# Fitting a helical minibinder to Immunity protein 8

The surface this binder covers on Immunity protein 8, from Bacillota, includes a loop bearing two phenylalanines, the neighbouring strands, a tyrosine-containing stretch and a helix near the end of the chain. The binder is an 81-residue minibinder with three helices.

Target sequence, possibly one domain of the protein: MVVPVLKATHTFFEPETEDDFCIAVVADIGVLNSDGADQFYFSVISPKAIIKELEDVKVLNGRGYLIVQKFNLDIVRKEINKILEDCIRPTWDEVAKAINRHLNWEYDNIQYETLEEAMARLNKDN

Starting binder: MFEELKEILKKIEEVASKPDEDAEKKFNELLEIRNELIKIMQKVYAEEGSAFSKAFRRQVKQIFEIIINARREYYEAKEKQ

Modelled complex:
């Protein structure tokens, strides 16, 4: 059985206010005593930010979000560890797919575009 | 686009320009670029302290997604070598 371990958490932003935020988080998750990790990404979002998002979209699916009152990485890490407890499988791919039910696995959805195509799209969109 | 984000994109393009035989090296270099993006965001936030626009936040997310997609490409190429 392969047991996932949380190795690091990273954020690109800090919360704008104590109770109104949506923060992208990256979790590096791998196997204990093994070098390397896969990236799993998600958003940590406050209730006020959910209300603001619903002004723009009719439905917010909820997958890939952790909803919290206040941004606290210790709370986030504890929730990730609870998720990982239910993700023990015979292979890493099966573990990663189980985690992907909650957090976005970097290798999920292999609708693949080349780096050149992605760069062109970024320049066009911005 | 922020100048710091332009520099990140330039580094990604530089990795892409390297020989295809170096797929594992490219794969690892893109993780370093991800870490640089994180550090740049910490510095920009500390220096300016201002709320960031929705457009800027979208650009950062798009760049992160580009890094993930490119790392996936090089991972697959490495597997074939």
């Amino acid at each position: 059985m392969v047991v996932p371990v949380l190795k690091a958490t990273h954020t690109f932003f800090e919360p704008e206010t104590e109770d109104d935020f949506c923060i992208a988080v990256v979790a590096d998750i791998g196997v204990l005593n093994s070098d390397g990790a896969d990236q799993f990404y998600f958003s940590v979002i406050s209730p006020k930010a959910i209300i603001k998002e619903l002004e723009d979209v009719k439905v917010l699916n909820g997958r890939g979000y952790l909803i919290v009152q206040k941004f606290n990485l210790d709370i986030v890490r504890k929730e990730i560890n609870k998720i990982l407890e239910d993700c023990i499988r015979p292979t890493w791919d099966e573990v990663a797919k189980a985690i992907n039910r909650h957090l976005n696995w970097e290798y999920d959805n292999i609708q693949y575009e080349t780096l050149e195509e992605a760069m062109a799209r970024l320049n066009k969109d911005n | 686009m922020f100048e710091e984000l332009k520099e990140i994109l330039k580094k990604i393009e530089e990795v892409a320009s390297k020989p295809d035989e170096d797929a594992e090296k490219k794969f690892n270099e893109l993780l370093e670029i991800r870490n640089e993006l994180i550090k740049i965001m910490q510095k920009v936030y500390a220096e300016e302290g201002s709320a960031f626009s929705k457009a800027f936040r979208r650009q950062v997310k798009q760049i992160f997604e580009i890094i993930i997609n490119a790392r996936r490409e090089y991972y697959e190429a490495k597997e074939k070598q």

All structures and changes in binding here come from computation, with nothing measured in a lab. Each variant is built on and compared with the reference, the best design so far. Residues belong to the binder unless marked as the target's.

## 1. Ile38Phe, Glu73Met, Glu79Lys

Problem: Are these substitutions bad news for binding?

Solution: Yes, predicted binding suffers badly. Originally, Ile38 rests against target His10 and Phe12, Glu73 hydrogen-bonds to target Tyr112, and Glu79 has no steady partner. The variant cannot be placed reliably, leaving the cause unclear.

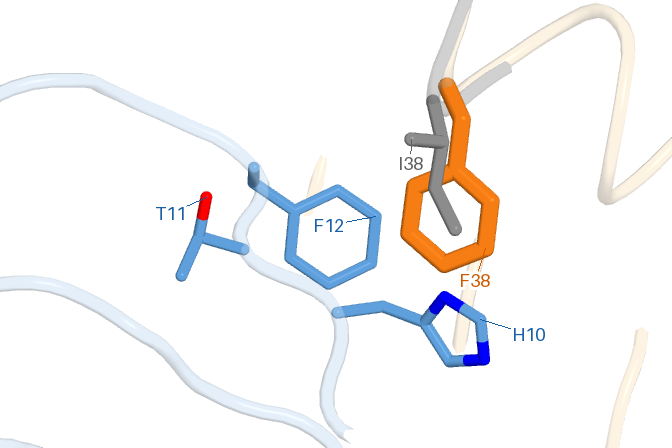
Ile38Phe beside target His10, Thr11 and Phe12, with the old side chain gray, the new one orange and target residues blue. The close-ups each come from a single predicted structure, whose polar contacts are dashed; the text counts only contacts that most of the models share.

## 2. Phe64His, Ile66Phe, Tyr74Phe

Problem: Is this trio harmful or helpful to the complex?

Solution: Harmful, the prediction says. In the reference, Phe64 lies against target Phe12, Val26 and Tyr41, Ile66 meets the target helix, and Tyr74 grazes target Leu115. Two hydrophobic contact points change together, and no dependable pose emerges to separate their effects.

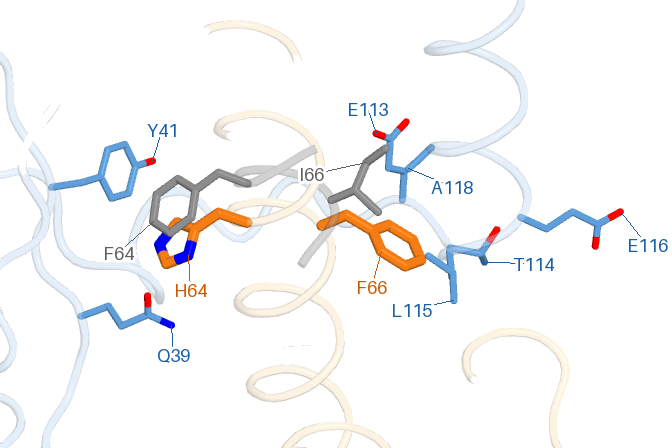
Phe64His and Ile66Phe laid onto the earlier pose, near target Gln39, Tyr41, Leu115 and Ala118.

## 3. Leu31Ile, Ile38Glu, Phe52Trp

Problem: If the reference acquires these, which way does binding move?

Solution: Sharply downward, by prediction. Leu31 originally brushes target Gln39, while Ile38 and Phe52 cover target Phe12 and Phe13 respectively. A charge against an aromatic face could be costly, but the variant's placement is too uncertain to tell.

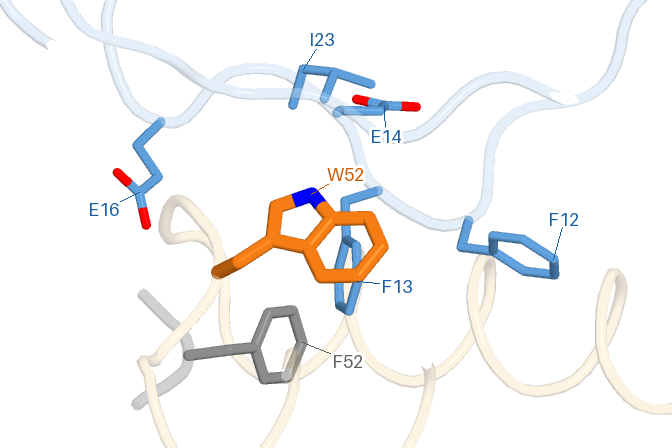
Phe52Trp laid onto the earlier pose, near target Phe12, Phe13 and Glu16.

## 4. Tyr45Arg, Arg72Ala

Problem: Does this variant bind worse than the reference?

Solution: No, it is predicted to bind far better and becomes the reference. Tyr45 only leaned on target Glu14. Arg45 lies along target residues 12 to 14, hydrogen-bonding to Thr11 and the loop's backbone; a long, positive side chain plausibly suits this acidic loop. Ala72 gives up arginine's bonds to the backbone of target Glu106 and Asp108. Either substitution could drive the gain.

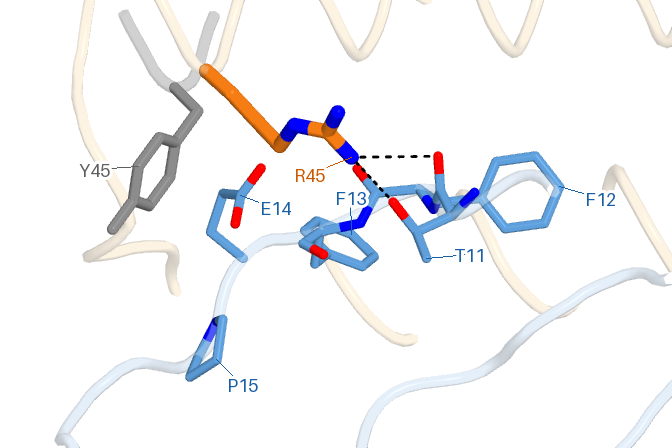
Tyr45Arg beside target Thr11, Phe12, Phe13 and Glu14.

## 5. Lys61Glu

Problem: Does Lys61Glu undermine what the reference does well?

Solution: No, it improves predicted binding and is kept. Lys61 had no steady partner, Glu61 only skims target Ala24, and Arg45 loses a hydrogen bond to target Thr11. These contacts do not explain the gain.

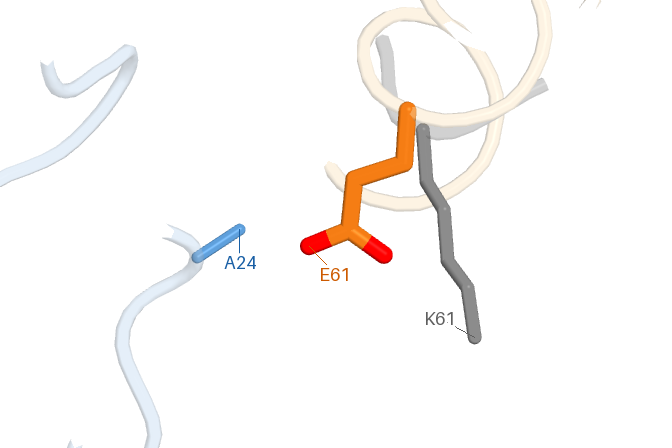
Lys61Glu beside target Ala24.

## 6. Met41Val, Glu73Met

Problem: Does this pair spell trouble for binding?

Solution: No, predicted binding rises, and both carry forward. Val41 keeps methionine's contacts with target Phe12 and Phe13. Glu73 had been only grazing target Glu113 and Leu115, whereas Met73 settles against target Tyr112 and Glu113, perhaps helped by removing a negative charge beside another. Asn69 gains a bond to the backbone of target Gln111, although Arg45 loosens its hold on the phenylalanines.

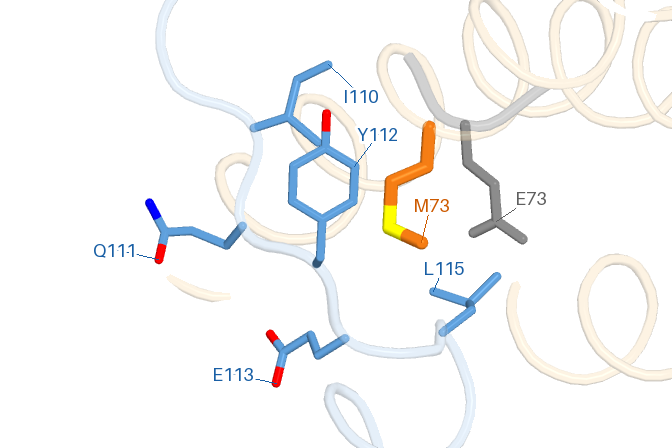
Glu73Met near target Gln111, Tyr112, Glu113 and Leu115.

## 7. Glu13Gln, Phe64His, Ile68Lys

Problem: Do these three harm or help the complex?

Solution: They help in the model, giving a new reference. Gln13 eases off target Met119 and removes a charge near target Glu116. His64 retains only target Phe12, and Lys68 trades target Gln39 and Glu106 for Tyr41. Arg34 gains target Phe12 but loses its salt bridge to target Asp28. The contacts offer no clear explanation, though histidine, also present in variant 2, is evidently acceptable in this setting.

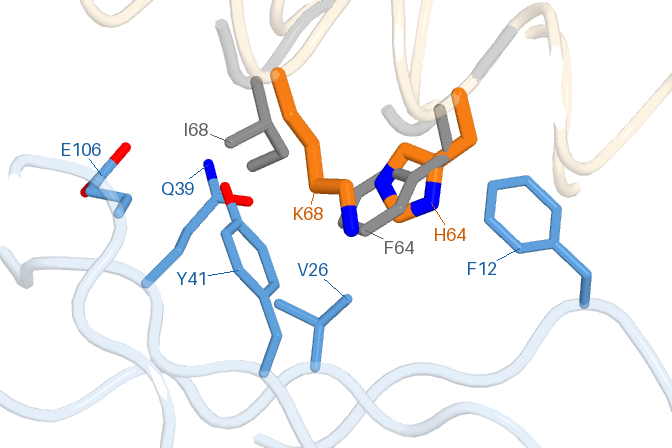
Phe64His and Ile68Lys near target Phe12, Val26, Gln39, Tyr41 and Glu106.

## 8. Phe27Ile, Arg57Gln, Gln59Arg

Problem: With these substitutions, where would binding head?

Solution: Far downward, the model suggests. Ile27 hardly reaches target Tyr107, which Phe27 covered, and neutral Gln57 loses the salt bridge to target Glu16. Arg59 goes from glutamine's simple contact with target Asn126 to hydrogen bonds with it and the backbone of target Leu122, apparently without compensating.

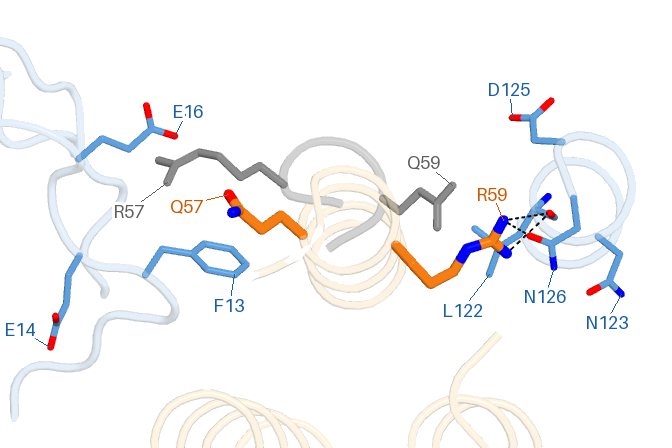
Arg57Gln and Gln59Arg near target Phe13, Glu16, Leu122 and Asn126.

## 9. Asn28Asp

Problem: Is the Asn28Asp variant a worse binder?

Solution: No, the two are comparable in prediction, and the reference stays. Neither side chain steadily touches the target, which may be why the added charge matters little.

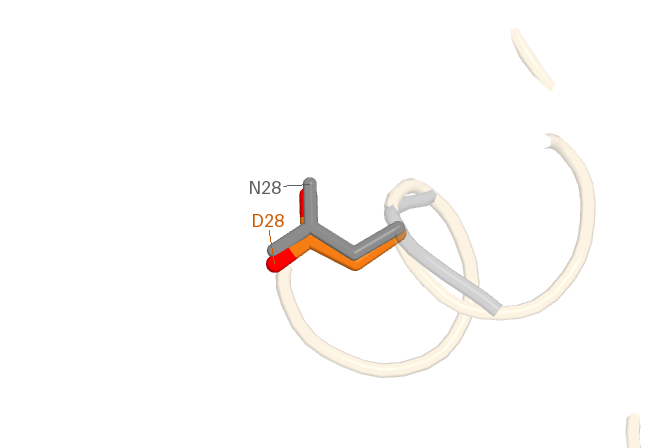
Asn28Asp, with no target residue close enough to draw.

## 10. Ala51Ser, Arg58Trp, Lys68Asn

Problem: Do these substitutions undercut the reference?

Solution: Yes, predicted binding falls steeply. Ser51 slips away from target Glu16, and Trp58 exchanges a hydrogen bond to target Asn126 for contact with target Leu122 and Asp125. Asn68 adds a bond to target Tyr41. Removing two positive charges against an acidic target may contribute.

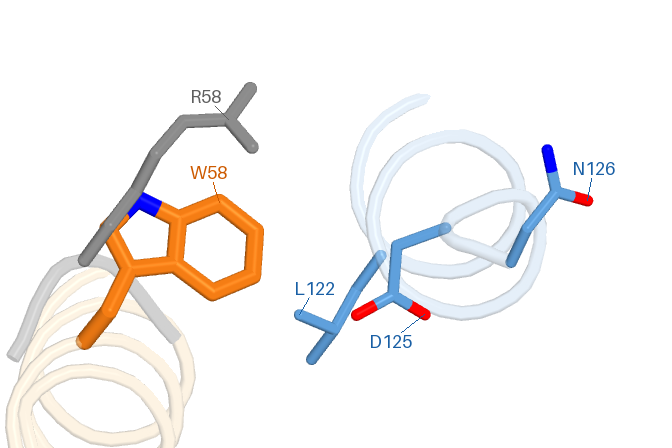
Arg58Trp beside target Leu122, Asp125 and Asn126.

## 11. Val15Phe, Leu37Glu

Problem: Is this pair bad news for binding?

Solution: Yes, very bad in the prediction. Val15 normally touches target Leu115, and Leu37 target Phe12. Added bulk at one nonpolar site or charge at the other could be responsible, but no reliable pose is available.

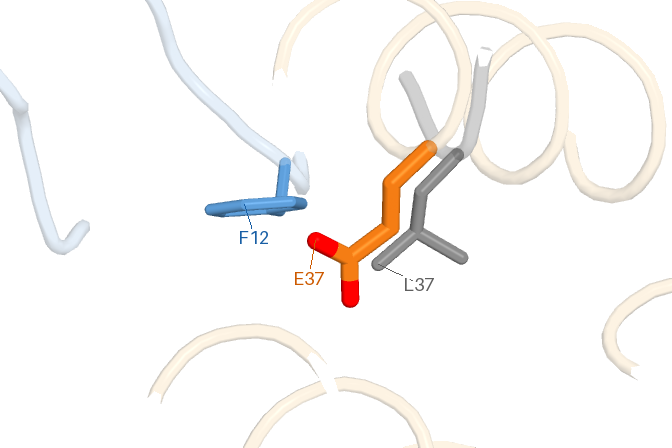
Leu37Glu beside target Phe12.

## 12. Gln13Arg, Arg34Trp, Ile38Val

Problem: Is this combination harmful or helpful?

Solution: Strongly harmful, as modelled. Arg13 makes firmer contact with target Met119, but Trp34 abandons target Phe12 and the hydrogen bond to target Gln39 for target Val26. The shorter Val38 keeps target Phe12 and loses His10. Thinner coverage of this patch is a plausible cause.

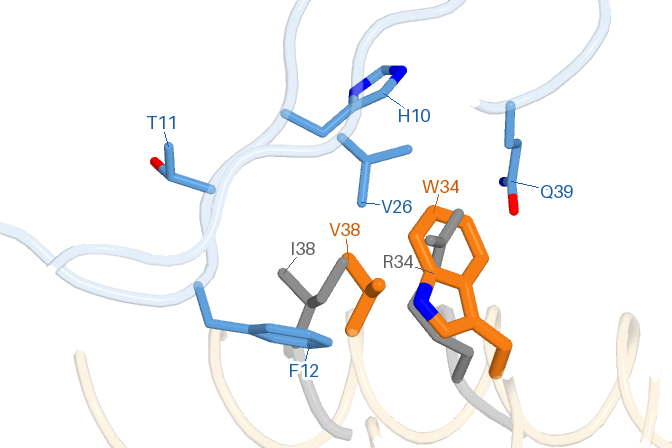
Arg34Trp and Ile38Val near target His10, Phe12, Val26 and Gln39.

## 13. Arg34Ser, Ile38Phe

Problem: Suppose the reference takes these on: which way does binding go?

Solution: A long way down, computationally. Phe38 still touches target His10 and Phe12, but little Ser34 reaches neither target Phe12 nor Gln39. Arginine's reach probably matters, although the bulkier Phe38 may share the blame.

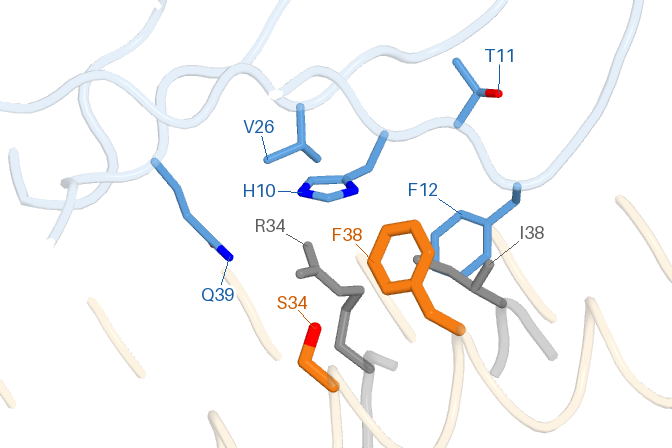
Ile38Phe and Arg34Ser near target His10, Phe12 and Gln39.

## 14. Arg45Asp, Ile66Val, Tyr75Arg

Problem: Does this variant trail the reference at binding?

Solution: Yes, by a wide predicted margin. Asp45 replaces the salt bridge Arg45 now makes to target Glu14 with a like charge. Val66 keeps target Ala118 but loses Met119 and Leu122, while Arg75 preserves contact with target Tyr107. Both charge reversal and shortening are plausible costs.

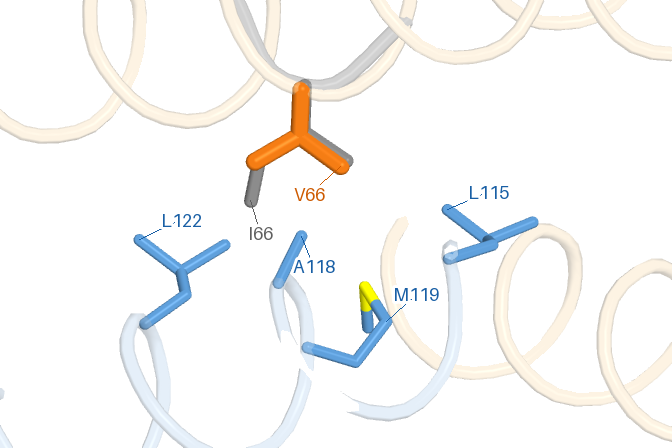
Ile66Val beside target Leu115, Ala118, Met119 and Leu122.

## 15. Leu37Val

Problem: Does Leu37Val erode the reference's hold?

Solution: Yes, predicted binding drops greatly. Val37 still touches target Phe12, but Val41 loses that ring and Arg34 loses its bond to target Gln39. Leucine's length and greater comfort in a helix may keep these neighbours in position.

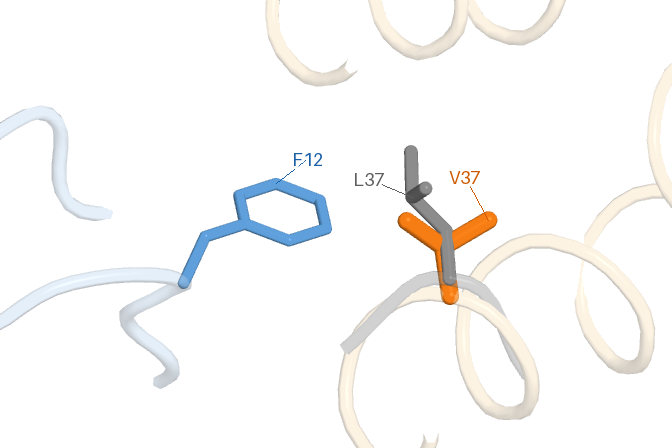
Leu37Val beside target Phe12.

## 16. Phe27Ile, Val60Ala

Problem: Should we expect bad news from this pair?

Solution: Yes, predicted binding is far weaker. Ile27 again pulls back from target Tyr107, and Ala60 loses valine's contacts with target Phe12 and Phe13. Both changes seem to leave aromatic surface uncovered.

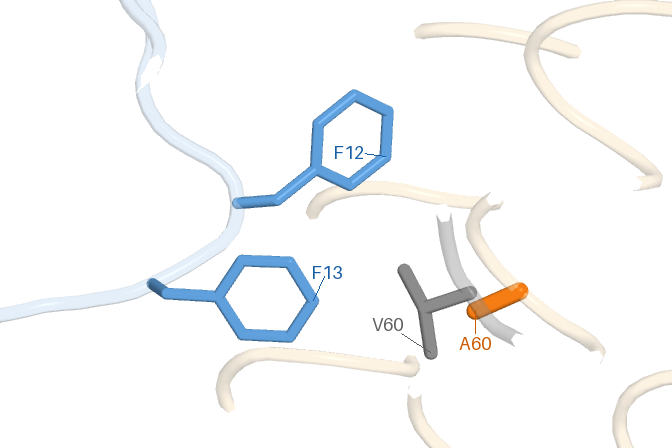
Val60Ala beside target Phe12 and Phe13.

## 17. Ile38Phe, Arg57Gln

Problem: Does this pair hurt or help the complex?

Solution: It hurts greatly in the model. Phe38 keeps target Phe12 but shifts from His10 to Thr11. Gln57 stays against target Phe13 without the salt bridge to Glu16. Both substitutions appeared in earlier losses, but neither is tested alone.

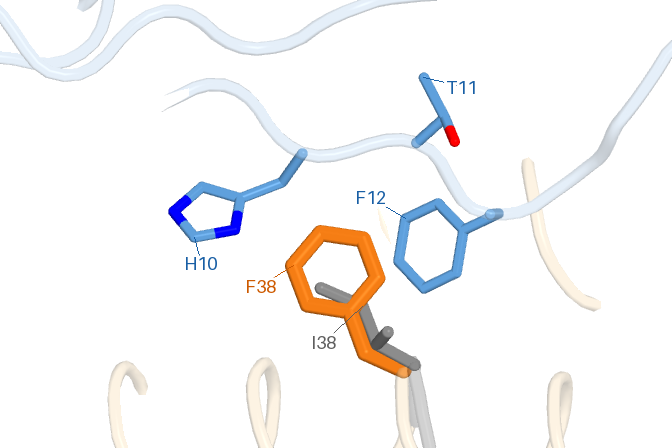
Ile38Phe beside target His10, Thr11 and Phe12.

## 18. Lys6Asp, Arg57Glu, Gln59Arg

Problem: Were the reference to gain these, how would binding shift?

Solution: Steeply downward, the prediction indicates, with no trustworthy pose. In the reference, Lys6 has no steady partner, Gln59 touches target Asn126, and Arg57 pairs with target Glu16. Glutamate at 57 could turn that attraction into repulsion.

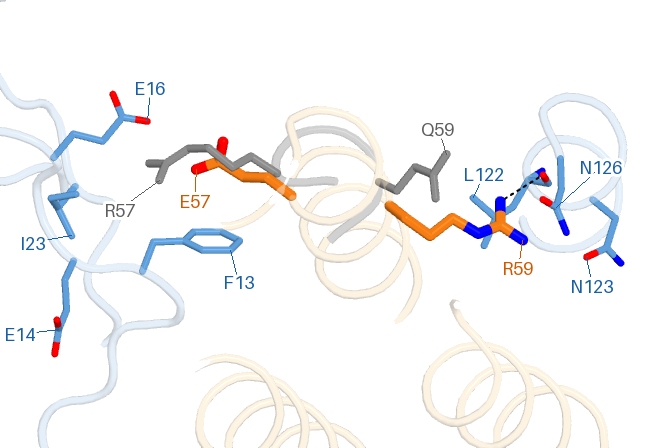
Arg57Glu and Gln59Arg near target Phe13, Glu16, Leu122 and Asn126.

## 19. Ala51His, Phe52His, Gln62Leu

Problem: Is this variant the poorer binder?

Solution: Yes, much poorer by prediction. His51 retains target Glu16. His52 still touches target Phe13, but the backbone hydrogen bond to target Glu16 disappears. Leu62 keeps target Leu122 and adds Asp125, yet cannot replace glutamine's bond to target Asn126. The lost polar links may both matter.

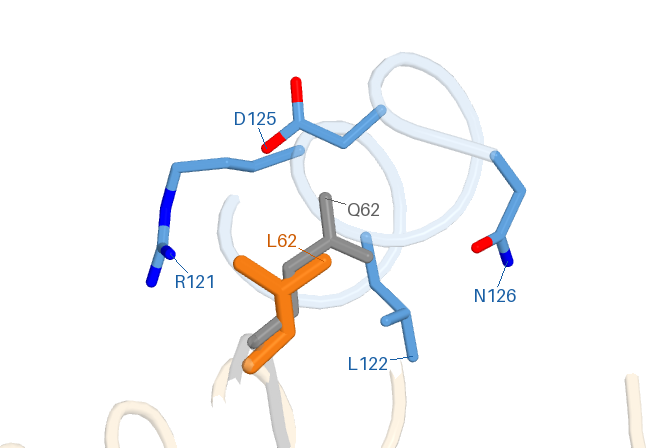
Gln62Leu beside target Leu122, Asp125 and Asn126.

## What this target wants

The best design is variant 7, with a confidently modelled interface and far better predicted binding than the start. It carries Glu13Gln, Met41Val, Tyr45Arg, Lys61Glu, Phe64His, Ile68Lys, Arg72Ala and Glu73Met.

Final sequence: MFEELKEILKKIQEVASKPDEDAEKKFNELLEIRNELIKIVQKVRAEEGSAFSKAFRRQVEQIHEIIKNARAMYYEAKEKQ

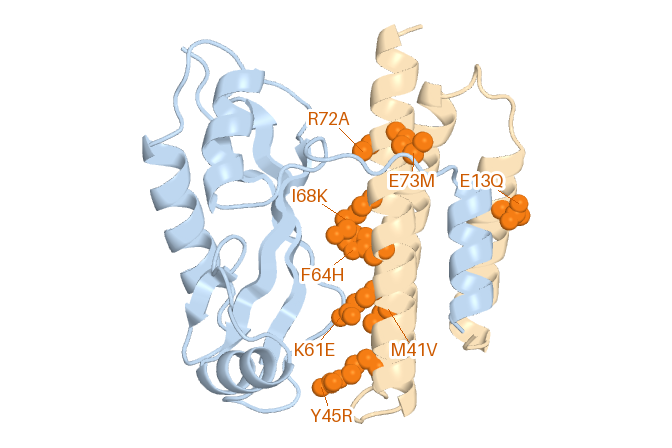
The final complex, with the target pale blue, the binder pale orange and side chains that differ from the start as orange spheres.

The predictions favor close hydrophobic coverage of target Phe12 and Phe13 by Leu37, Ile38, Val41, Phe52, Phe56 and Val60. Leu9, Ile12, Val15 and Ile66 supply nonpolar contacts along the target helix, while Phe27 and Met73 cover target Tyr107 and Tyr112.

Around these patches, they favor long polar side chains: Arg45 and Arg57 for target Glu14 and Glu16, Arg34 for target Gln39, and Arg58 and Gln62 for target Asn126.

They disfavor shrinking positions 27, 37, 60 or 66, replacing Ile38 or Arg34, and putting acids at 37, 45 or 57. Of those warnings, only Leu37Val rests on a lone substitution; the rest are inferred from combinations.